Side chain edits in a minibinder against a bacterial Suppressor of fused-like protein

The target is a bacterial Suppressor of fused-like domain-containing protein: MKEVTEIDKKYFRYVSQAIGVNSEVFAYYDENETHSIDILSCDDPTDSEVKFYSTIGLSGYPNPINIKDGSVANIPVELLMAGYKEYEQIPNILSTASFFIIKNKWNCQPGTVFETIVSDYYRCDMKHIMFTPPFLWEDKLSRVEIDNRKIYPLLLVPISDKELEYKSKYGTDALETLFENEAIDIFDIKRKSVV

The starting binder has 83 residues: MVLTLKEKLLSWTERRKKALEQWMGGGGNGVSDKPYNPSKEEVEKAYAEARGIFIPLDMPDSLLTEKEQRILKKQKKRHKEWQ

Predicted starting complex, target first:
Amino acid sequence: MKEVTEIDKKYFRYVSQAIGVNSEVFAYYDENETHSIDILSCDDPTDSEVKFYSTIGLSGYPNPINIKDGSVANIPVELLMAGYKEYEQIPNILSTASFFIIKNKWNCQPGTVFETIVSDYYRCDMKHIMFTPPFLWEDKLSRVEIDNRKIYPLLLVPISDKELEYKSKYGTDALETLFENEAIDIFDIKRKSVV
Amino acid sequence: MVLTLKEKLLSWTERRKKALEQWMGGGGNGVSDKPYNPSKEEVEKAYAEARGIFIPLDMPDSLLTEKEQRILKKQKKRHKEWQ
């Protein structure tokens, strides 16, 4: 049985102070009970209908990323996702993404897509998860160093099949421009696709 | 002055650009623009092995299998460790 580490506690305070109020932490398990991930839940301070979720401890696992100079660097991440409070399965989307990284050795960076992960939990157009830098919190939530571990938060945004197609054709920047222009509601996992 | 979440989304691309620069750090040695893209076979394997579950802490034992009861017990213990 793992203990909550001092790095976990420090990151909890950092992310909790950055993103919300009324923070709680729950452990999520994979189906065969061999792994777990702690997930913080909290309320947005300005809209009590929106909850934020963050992993705590995923940054202790490898995330090898290709660097522009051709080398490979380990970029430890913590994952965040947001949604309306009635979408109670959002933290399970986050735990499953975490287990893909922990167990299956997947990796992620801004622009990565984990396909079909939403479909296990909701029947809706938003089937996939795109990784973005944590752009909602200005400089309050960003790359942070805690006890010599650099931790790279990522915000997960649900996208549809058509939006993934659009991204593949025109690039991530084009998709995000479309999202801005259409003022999509990223907190509504059942939102309509913009394309 | 505090912007609402929806007001922040109206400046998504400017915010994303700044967040990415802060995420990557300054300098010219950033991450590659070729992110990991698992094969169809890798995706199928992942979903066979890695699916997350959660039992609401107030779920009565009488509604749960023995496996679910074990998970719930672990969840309650961990939740207490965080308090």

The site is extensive. Binder helix 1 lies along a hydrophobic patch around target F135, bordered by acidic residues. A loop leads to helix 2, which covers target F100 and W106. The next loop pairs with the target backbone at Y29 and E31, and helix 3 runs past target E33, F26 and D38. All structures and outcomes here are computed predictions, and no binding has been measured. The baseline is the best design so far.

1. L9→K replaces a helix 1 leucine resting against target F135, I186 and F187. Predicted binding deteriorates, and the baseline stays. The lysine finds no steady partner, and binder K8 loses its hold on target L136. A charge probably suits this greasy patch poorly.

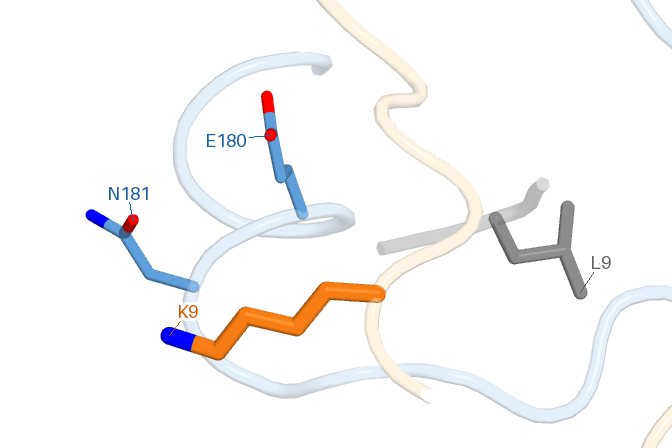
L9→K near target E180 and N181, with the old binder laid onto the new pose, the old side chain gray, the new one orange and target residues blue. Dashes in these pictures mark polar contacts in a single prediction; only those that persist from model to model count as bonds in the text.

2. L10→S changes a leucine that only grazes target E180 and A183. The computed verdict is neutral for binding, and the edit is dropped. Serine still brushes target E180, so this position seems peripheral.

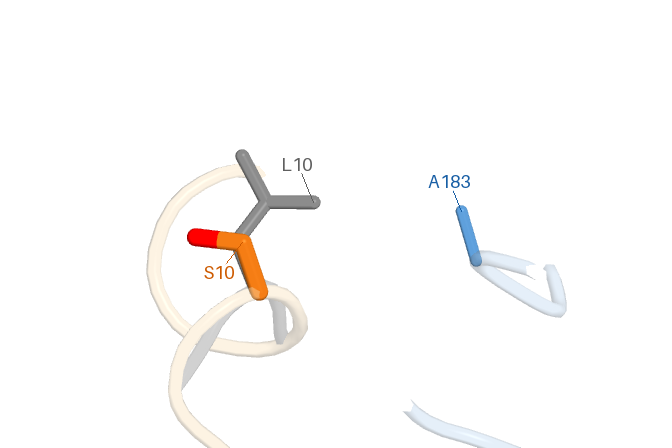
L10→S beside target A183.

3. S32→H/R51→Y/F54→L/R78→K edits residues that respectively touch target N66 and Q109; E31; F26 and Y28; and K2, V4, A27 and D38. Carrying these, the binder is expected to attach far less firmly, so none is kept. Binder H32, L54 and K78 retain the old partners. Y51 gives up the backbone pairing with target E31 and leans on target Y121, while neighboring hydrogen bonds rearrange. That disturbed loop is a plausible cause, though no edit is isolated.

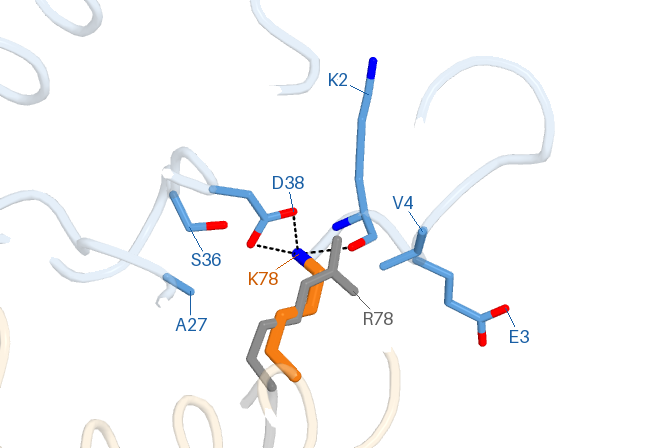
R78→K among target K2, V4, A27 and D38.

4. In T4→N/S11→K/M24→D/Y36→L, the first two residues skim target T46 and E180, the methionine backbone bonds to target R143, and the tyrosine lies against target W106 and N107. Modelled binding weakens, and the set is discarded. Binder N4 has no steady contact, K11 gains a backbone bond to target E180, D24 loses its backbone bond, and L36 trades target W106 for N66. Contacts at the start of helix 1 also shift, so the blame is hard to place.

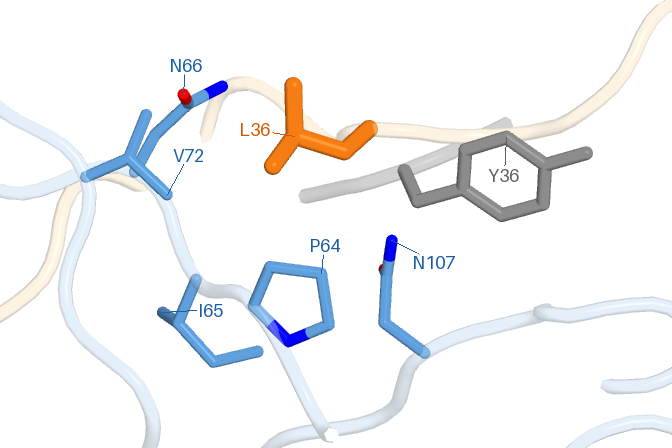
Y36→L near target I65, N66 and N107, with the old binder laid onto the new pose.

5. Y47→L removes a helix 2 tyrosine that touches target F100, T116 and I117 and hydrogen bonds along target E115 to I117. The prediction is that this stabilizes binding, and it becomes the baseline. Leucine keeps only the contact with target F100, which binder V43 now also reaches. A smaller side chain may let the helix settle better, but the contacts alone do not explain the gain.

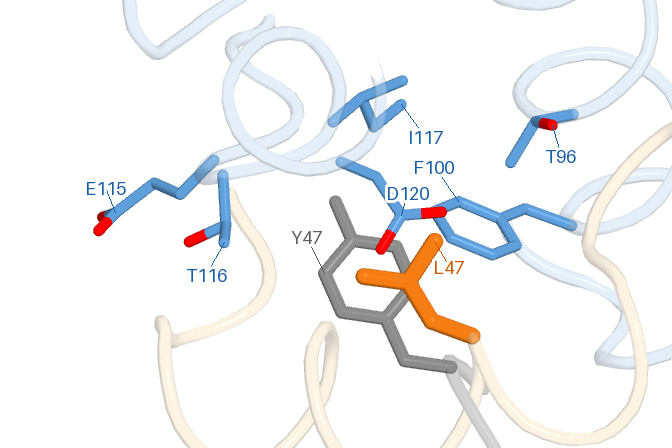
Y47→L with target F100, E115, T116 and I117.

6. V2→M alters a residue near the binder's N terminus that lightly touches target T46. The binder is predicted to hold about as firmly, and valine stays. Methionine merely skims target K140, apparently swapping one marginal contact for another.

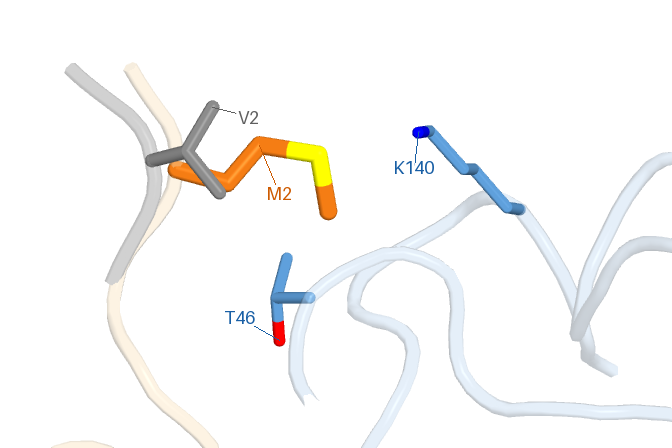
V2→M with target T46 and K140.

7. L5→K replaces a leucine nestled against target D44, V50, F52 and F187. Predicted binding remains comparable, leaving the baseline unchanged. Lysine forms a salt bridge with target D44 and lies along target F52, L136, W137 and F187. Unlike the lysine at binder position 9, it has an acidic partner, which may be why it is tolerated.

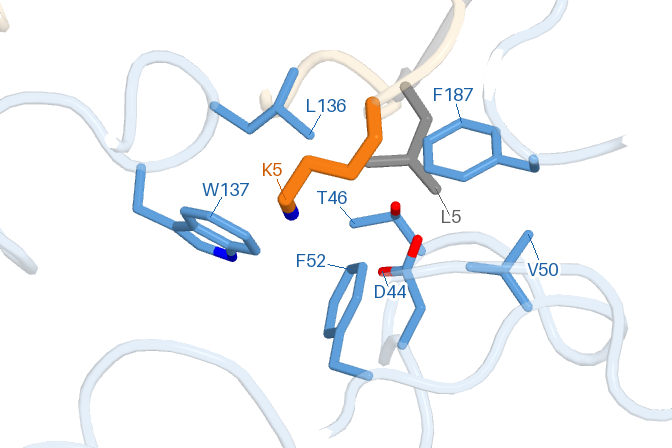
L5→K among target D44, F52, W137 and F187.

8. R15→D/W23→L/L47→D/E49→I spans two helices. The arginine touches target F135 and pairs with E138, while the tryptophan sits among target I75, P110, Y152 and L154 and bonds to the P153 backbone. The leucine meets target F100, and the glutamate backbone bonds to target K103. The set is computed to destabilize binding and is dropped. Binder D15 loses the salt bridge, L23 shifts toward target P133 and R143, D47 hardly reaches target F100, and I49 keeps its bond. Lost hydrophobic contact and an acid near target E138 could both contribute.

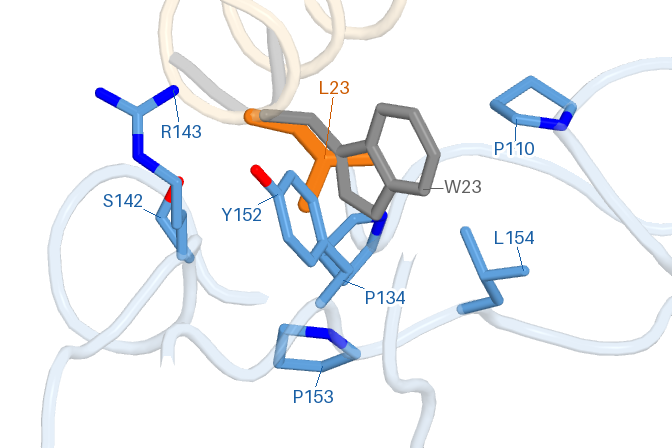
W23→L with target P110, R143, Y152 and P153.

9. L5→Y/R15→E/W23→F/R78→K changes the leucine by target F52 and F187, the tryptophan by target Y152, and the arginines paired with target E138 and D38. With these, the binder is expected to attach less firmly, so the baseline stands. Binder Y5 reaches target T46 but leaves F187, and K78 keeps its salt bridge. E15 loses its bridge, and F23 occupies much the same pocket without bonding to target P153. Those losses may matter, although the edits cannot be separated.

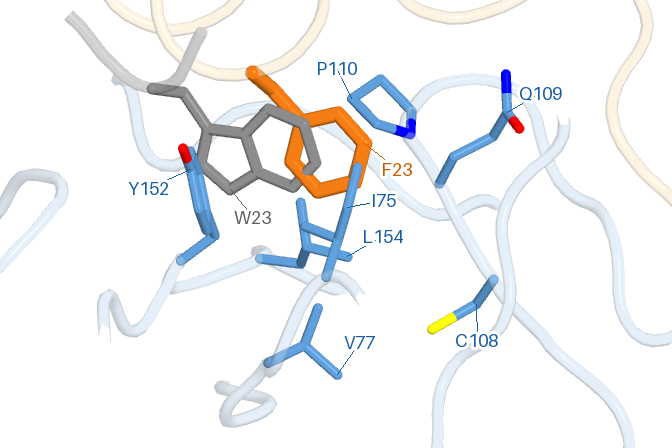
W23→F among target I75, P110, Y152 and L154.

10. G30→W replaces a loop glycine whose backbone pairs with that of target K68. The modelled effect on binding is neutral, and glycine is retained. Tryptophan lies against target I67, I75 and Y152, but the backbone bond disappears. The gain and loss may roughly cancel.

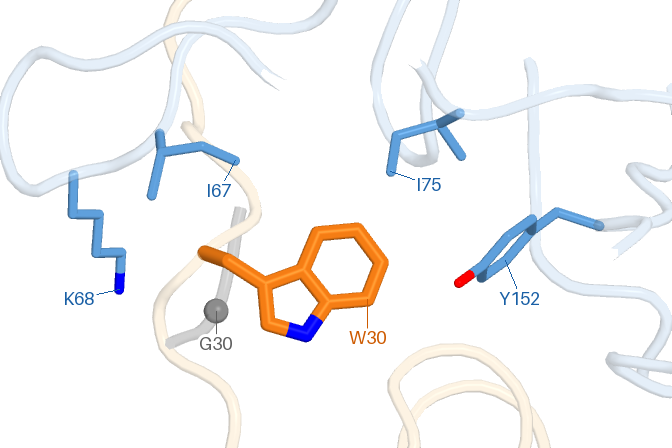
G30→W with target I67, K68, I75 and Y152.

11. L20→F enlarges a helix 1 residue touching target P110 and P133. Computed binding stays about level, and the edit is not adopted. Phenylalanine meets the same prolines, suggesting that leucine already covers this surface adequately.

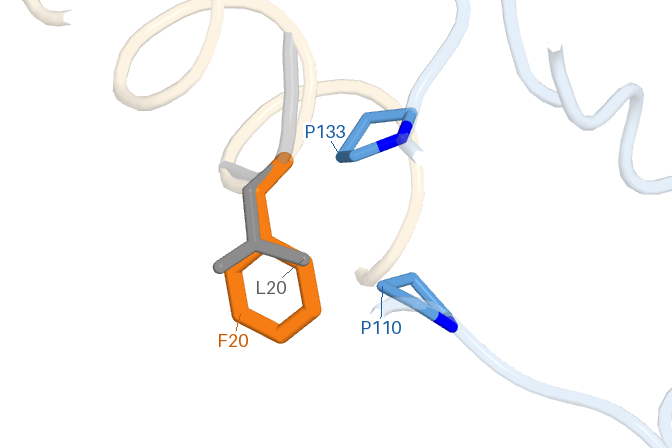
L20→F beside target P110 and P133.

12. G52→S adds a side chain to a loop residue whose backbone bonds to target T96 and Y121. Carrying it, the binder is predicted to attach more firmly, making this the new baseline. Serine preserves those bonds, adds hydrogen bonds to target N92, S95 and Y121, and touches target F99. A small hydroxyl probably satisfies polar groups that glycine cannot reach.

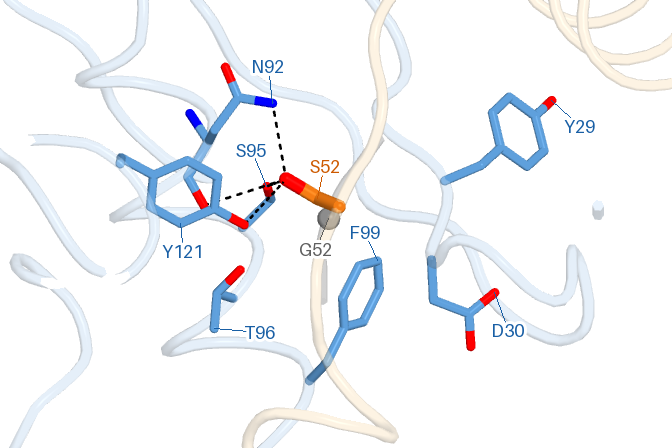
G52→S among target N92, S95, T96, F99 and Y121.

13. In T13→Q/R16→K/L47→F/K74→L, the old residues respectively contact target T177 and E180; P133 and E176; F100, T116 and I117; and Y29 and E33. The predicted verdict is destabilizing for binding, so nothing carries forward. Binder Q13 and K16 both reach target D173, and F47 extends to target D120, but L74 loses the salt bridge to target E33. That loss, or the return of a ring at binder position 47, may outweigh the additions.

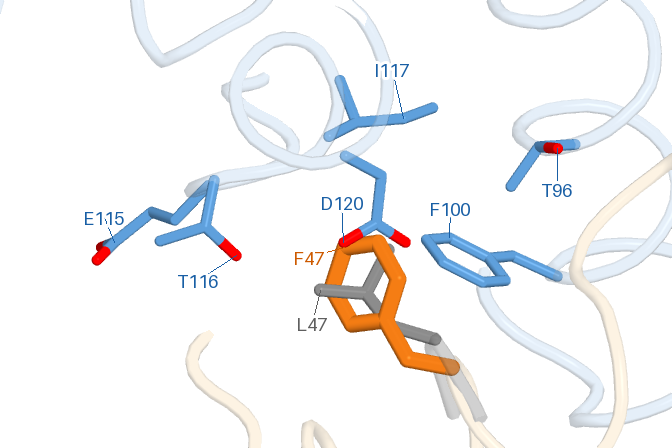
L47→F with target F100, T116, I117 and D120.

14. W12→F/L20→W/P38→Y/A46→F changes a tryptophan spread across target F135, F179, I184 and their neighbors, the leucine on target P110 and P133, a proline on target W106, and an alanine on target F100 and W106. Predicted binding is little changed, and the baseline holds. Binder F12 retains only target F135 and E180. Meanwhile W20 bonds to target E176, Y38 pairs with the target backbone at V113 and E115, and F46 meets target F100 and N104. These contacts may offset the smaller ring.

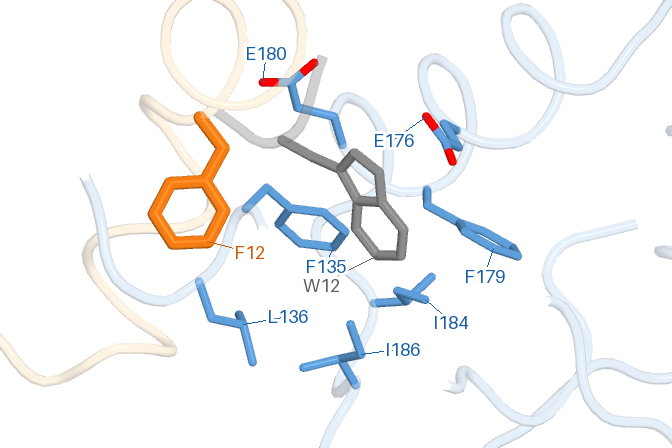
W12→F among target F135, F179, E180 and I184.

15. M24→D/R70→E/K74→R/R78→L edits the methionine backbone-bonded to target R143 and three basic residues in helix 3, the first two paired with target E33 and the third with target D38. The binder is expected to hold far less firmly, and the set is rejected. Binder D24 gains a salt bridge to target R143, but all the edited helix 3 positions lose theirs. E70 has no steady partner, R74 moves to target M1, and L78 lies against target D38. Stripping these acids of their countercharges is the likeliest explanation.

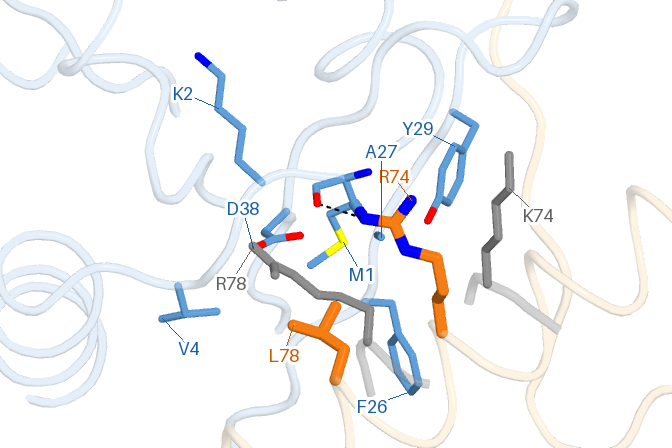
R78→L and K74→R with target M1, F26, A27, Y29 and D38.

16. L5→P/Q22→N/Y36→E/E42→D replaces the leucine on target D44, V50, F52 and F187, a glutamine at target D139 and S142, a tyrosine that now lacks a steady contact, and a glutamate grazing target W106. The combination is computed to stabilize binding and becomes the baseline. Binder P5 trades target F52 for D47, N22 keeps the backbone bond to target S142, E36 brushes target N66, and D42 settles against target W106. Proline often suits a helix's first turn, but the credit belongs to the whole set.

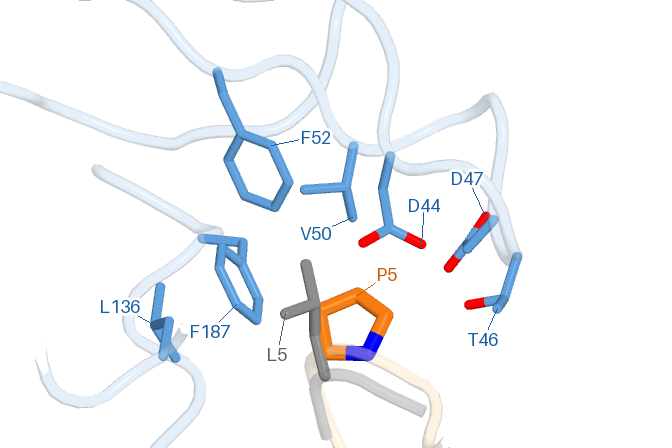
L5→P with target D44, D47, V50, F52 and F187.

17. N37→D alters a loop asparagine that touches target V113 and bonds to its backbone. Modelled binding remains comparable, so asparagine stays. Aspartate keeps these interactions and also touches target T112, presumably because its shape is so similar.

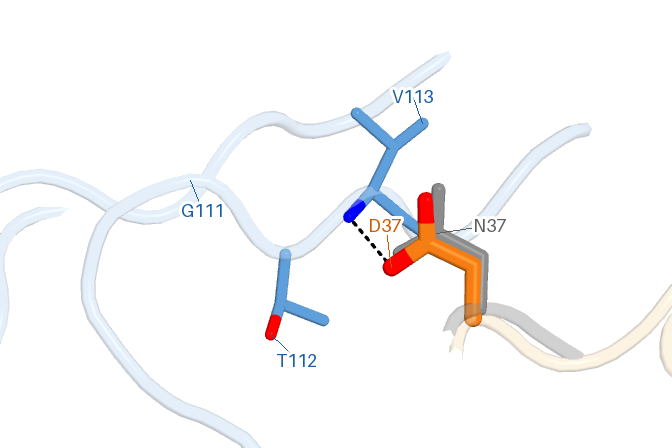
N37→D beside target G111, T112 and V113.

18. K74→R changes the lysine that lies on target Y29 and pairs with target E33. The predicted effect on binding is neutral, and lysine is kept. Arginine makes the same contacts, so either positive side chain seems adequate, and this edit alone is unlikely to explain trial 15.

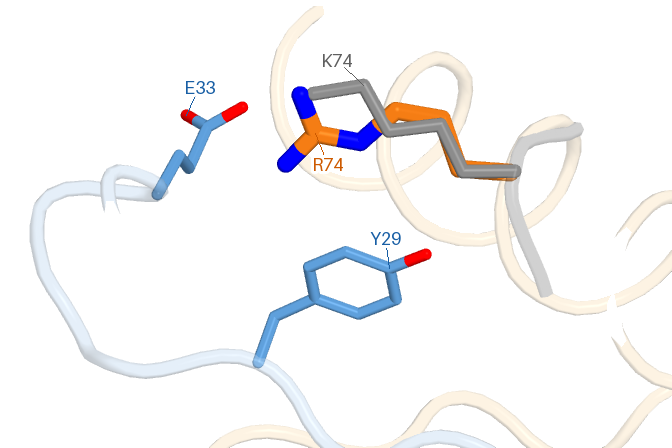
K74→R with target Y29 and E33.

The overall best design carries L5→P/Q22→N/Y36→E/E42→D/Y47→L/G52→S. It is predicted to bind far better than the start, with a confidently modelled interface: MVLTPKEKLLSWTERRKKALENWMGGGGNGVSDKPENPSKEDVEKALAEARSIFIPLDMPDSLLTEKEQRILKKQKKRHKEWQ

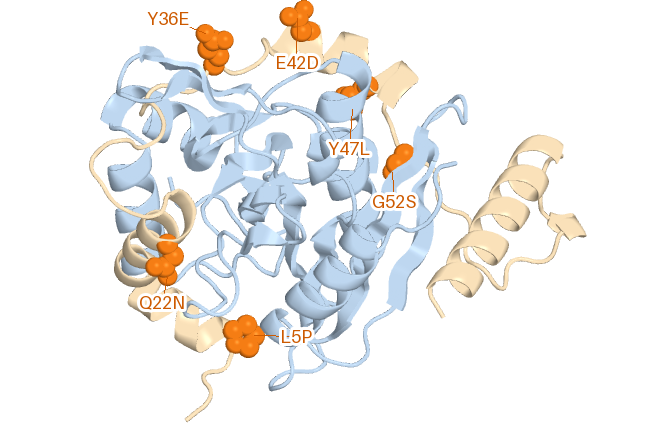
The final complex, with the target pale blue, the binder pale orange and side chains that differ from the start as orange spheres.

The predictions favor a binder with hydrophobic anchors flanked by positive charges. On helix 1, that means leucine at 9 and large rings at 12 and 23, with R15 and R16 facing the target's acidic rim. Of these, only position 9 is tested alone. In the middle of the binder, the clearest preferences are leucine over tyrosine at 47, against target F100, and serine over glycine at 52, beside target N92 and S95. On helix 3, the models favor basic residues at 70, 74 and 78 for target E33 and D38, while the unedited W82 fills a largely hydrophobic pocket.

They disfavor lysine at binder position 9 and, on the weaker evidence of combined edits, acids at 15, 47 or 70, a smaller residue at 23, and disruption of the backbone pairing at 51. Extra bulk at binder positions 2, 20 or 30 brings no predicted benefit.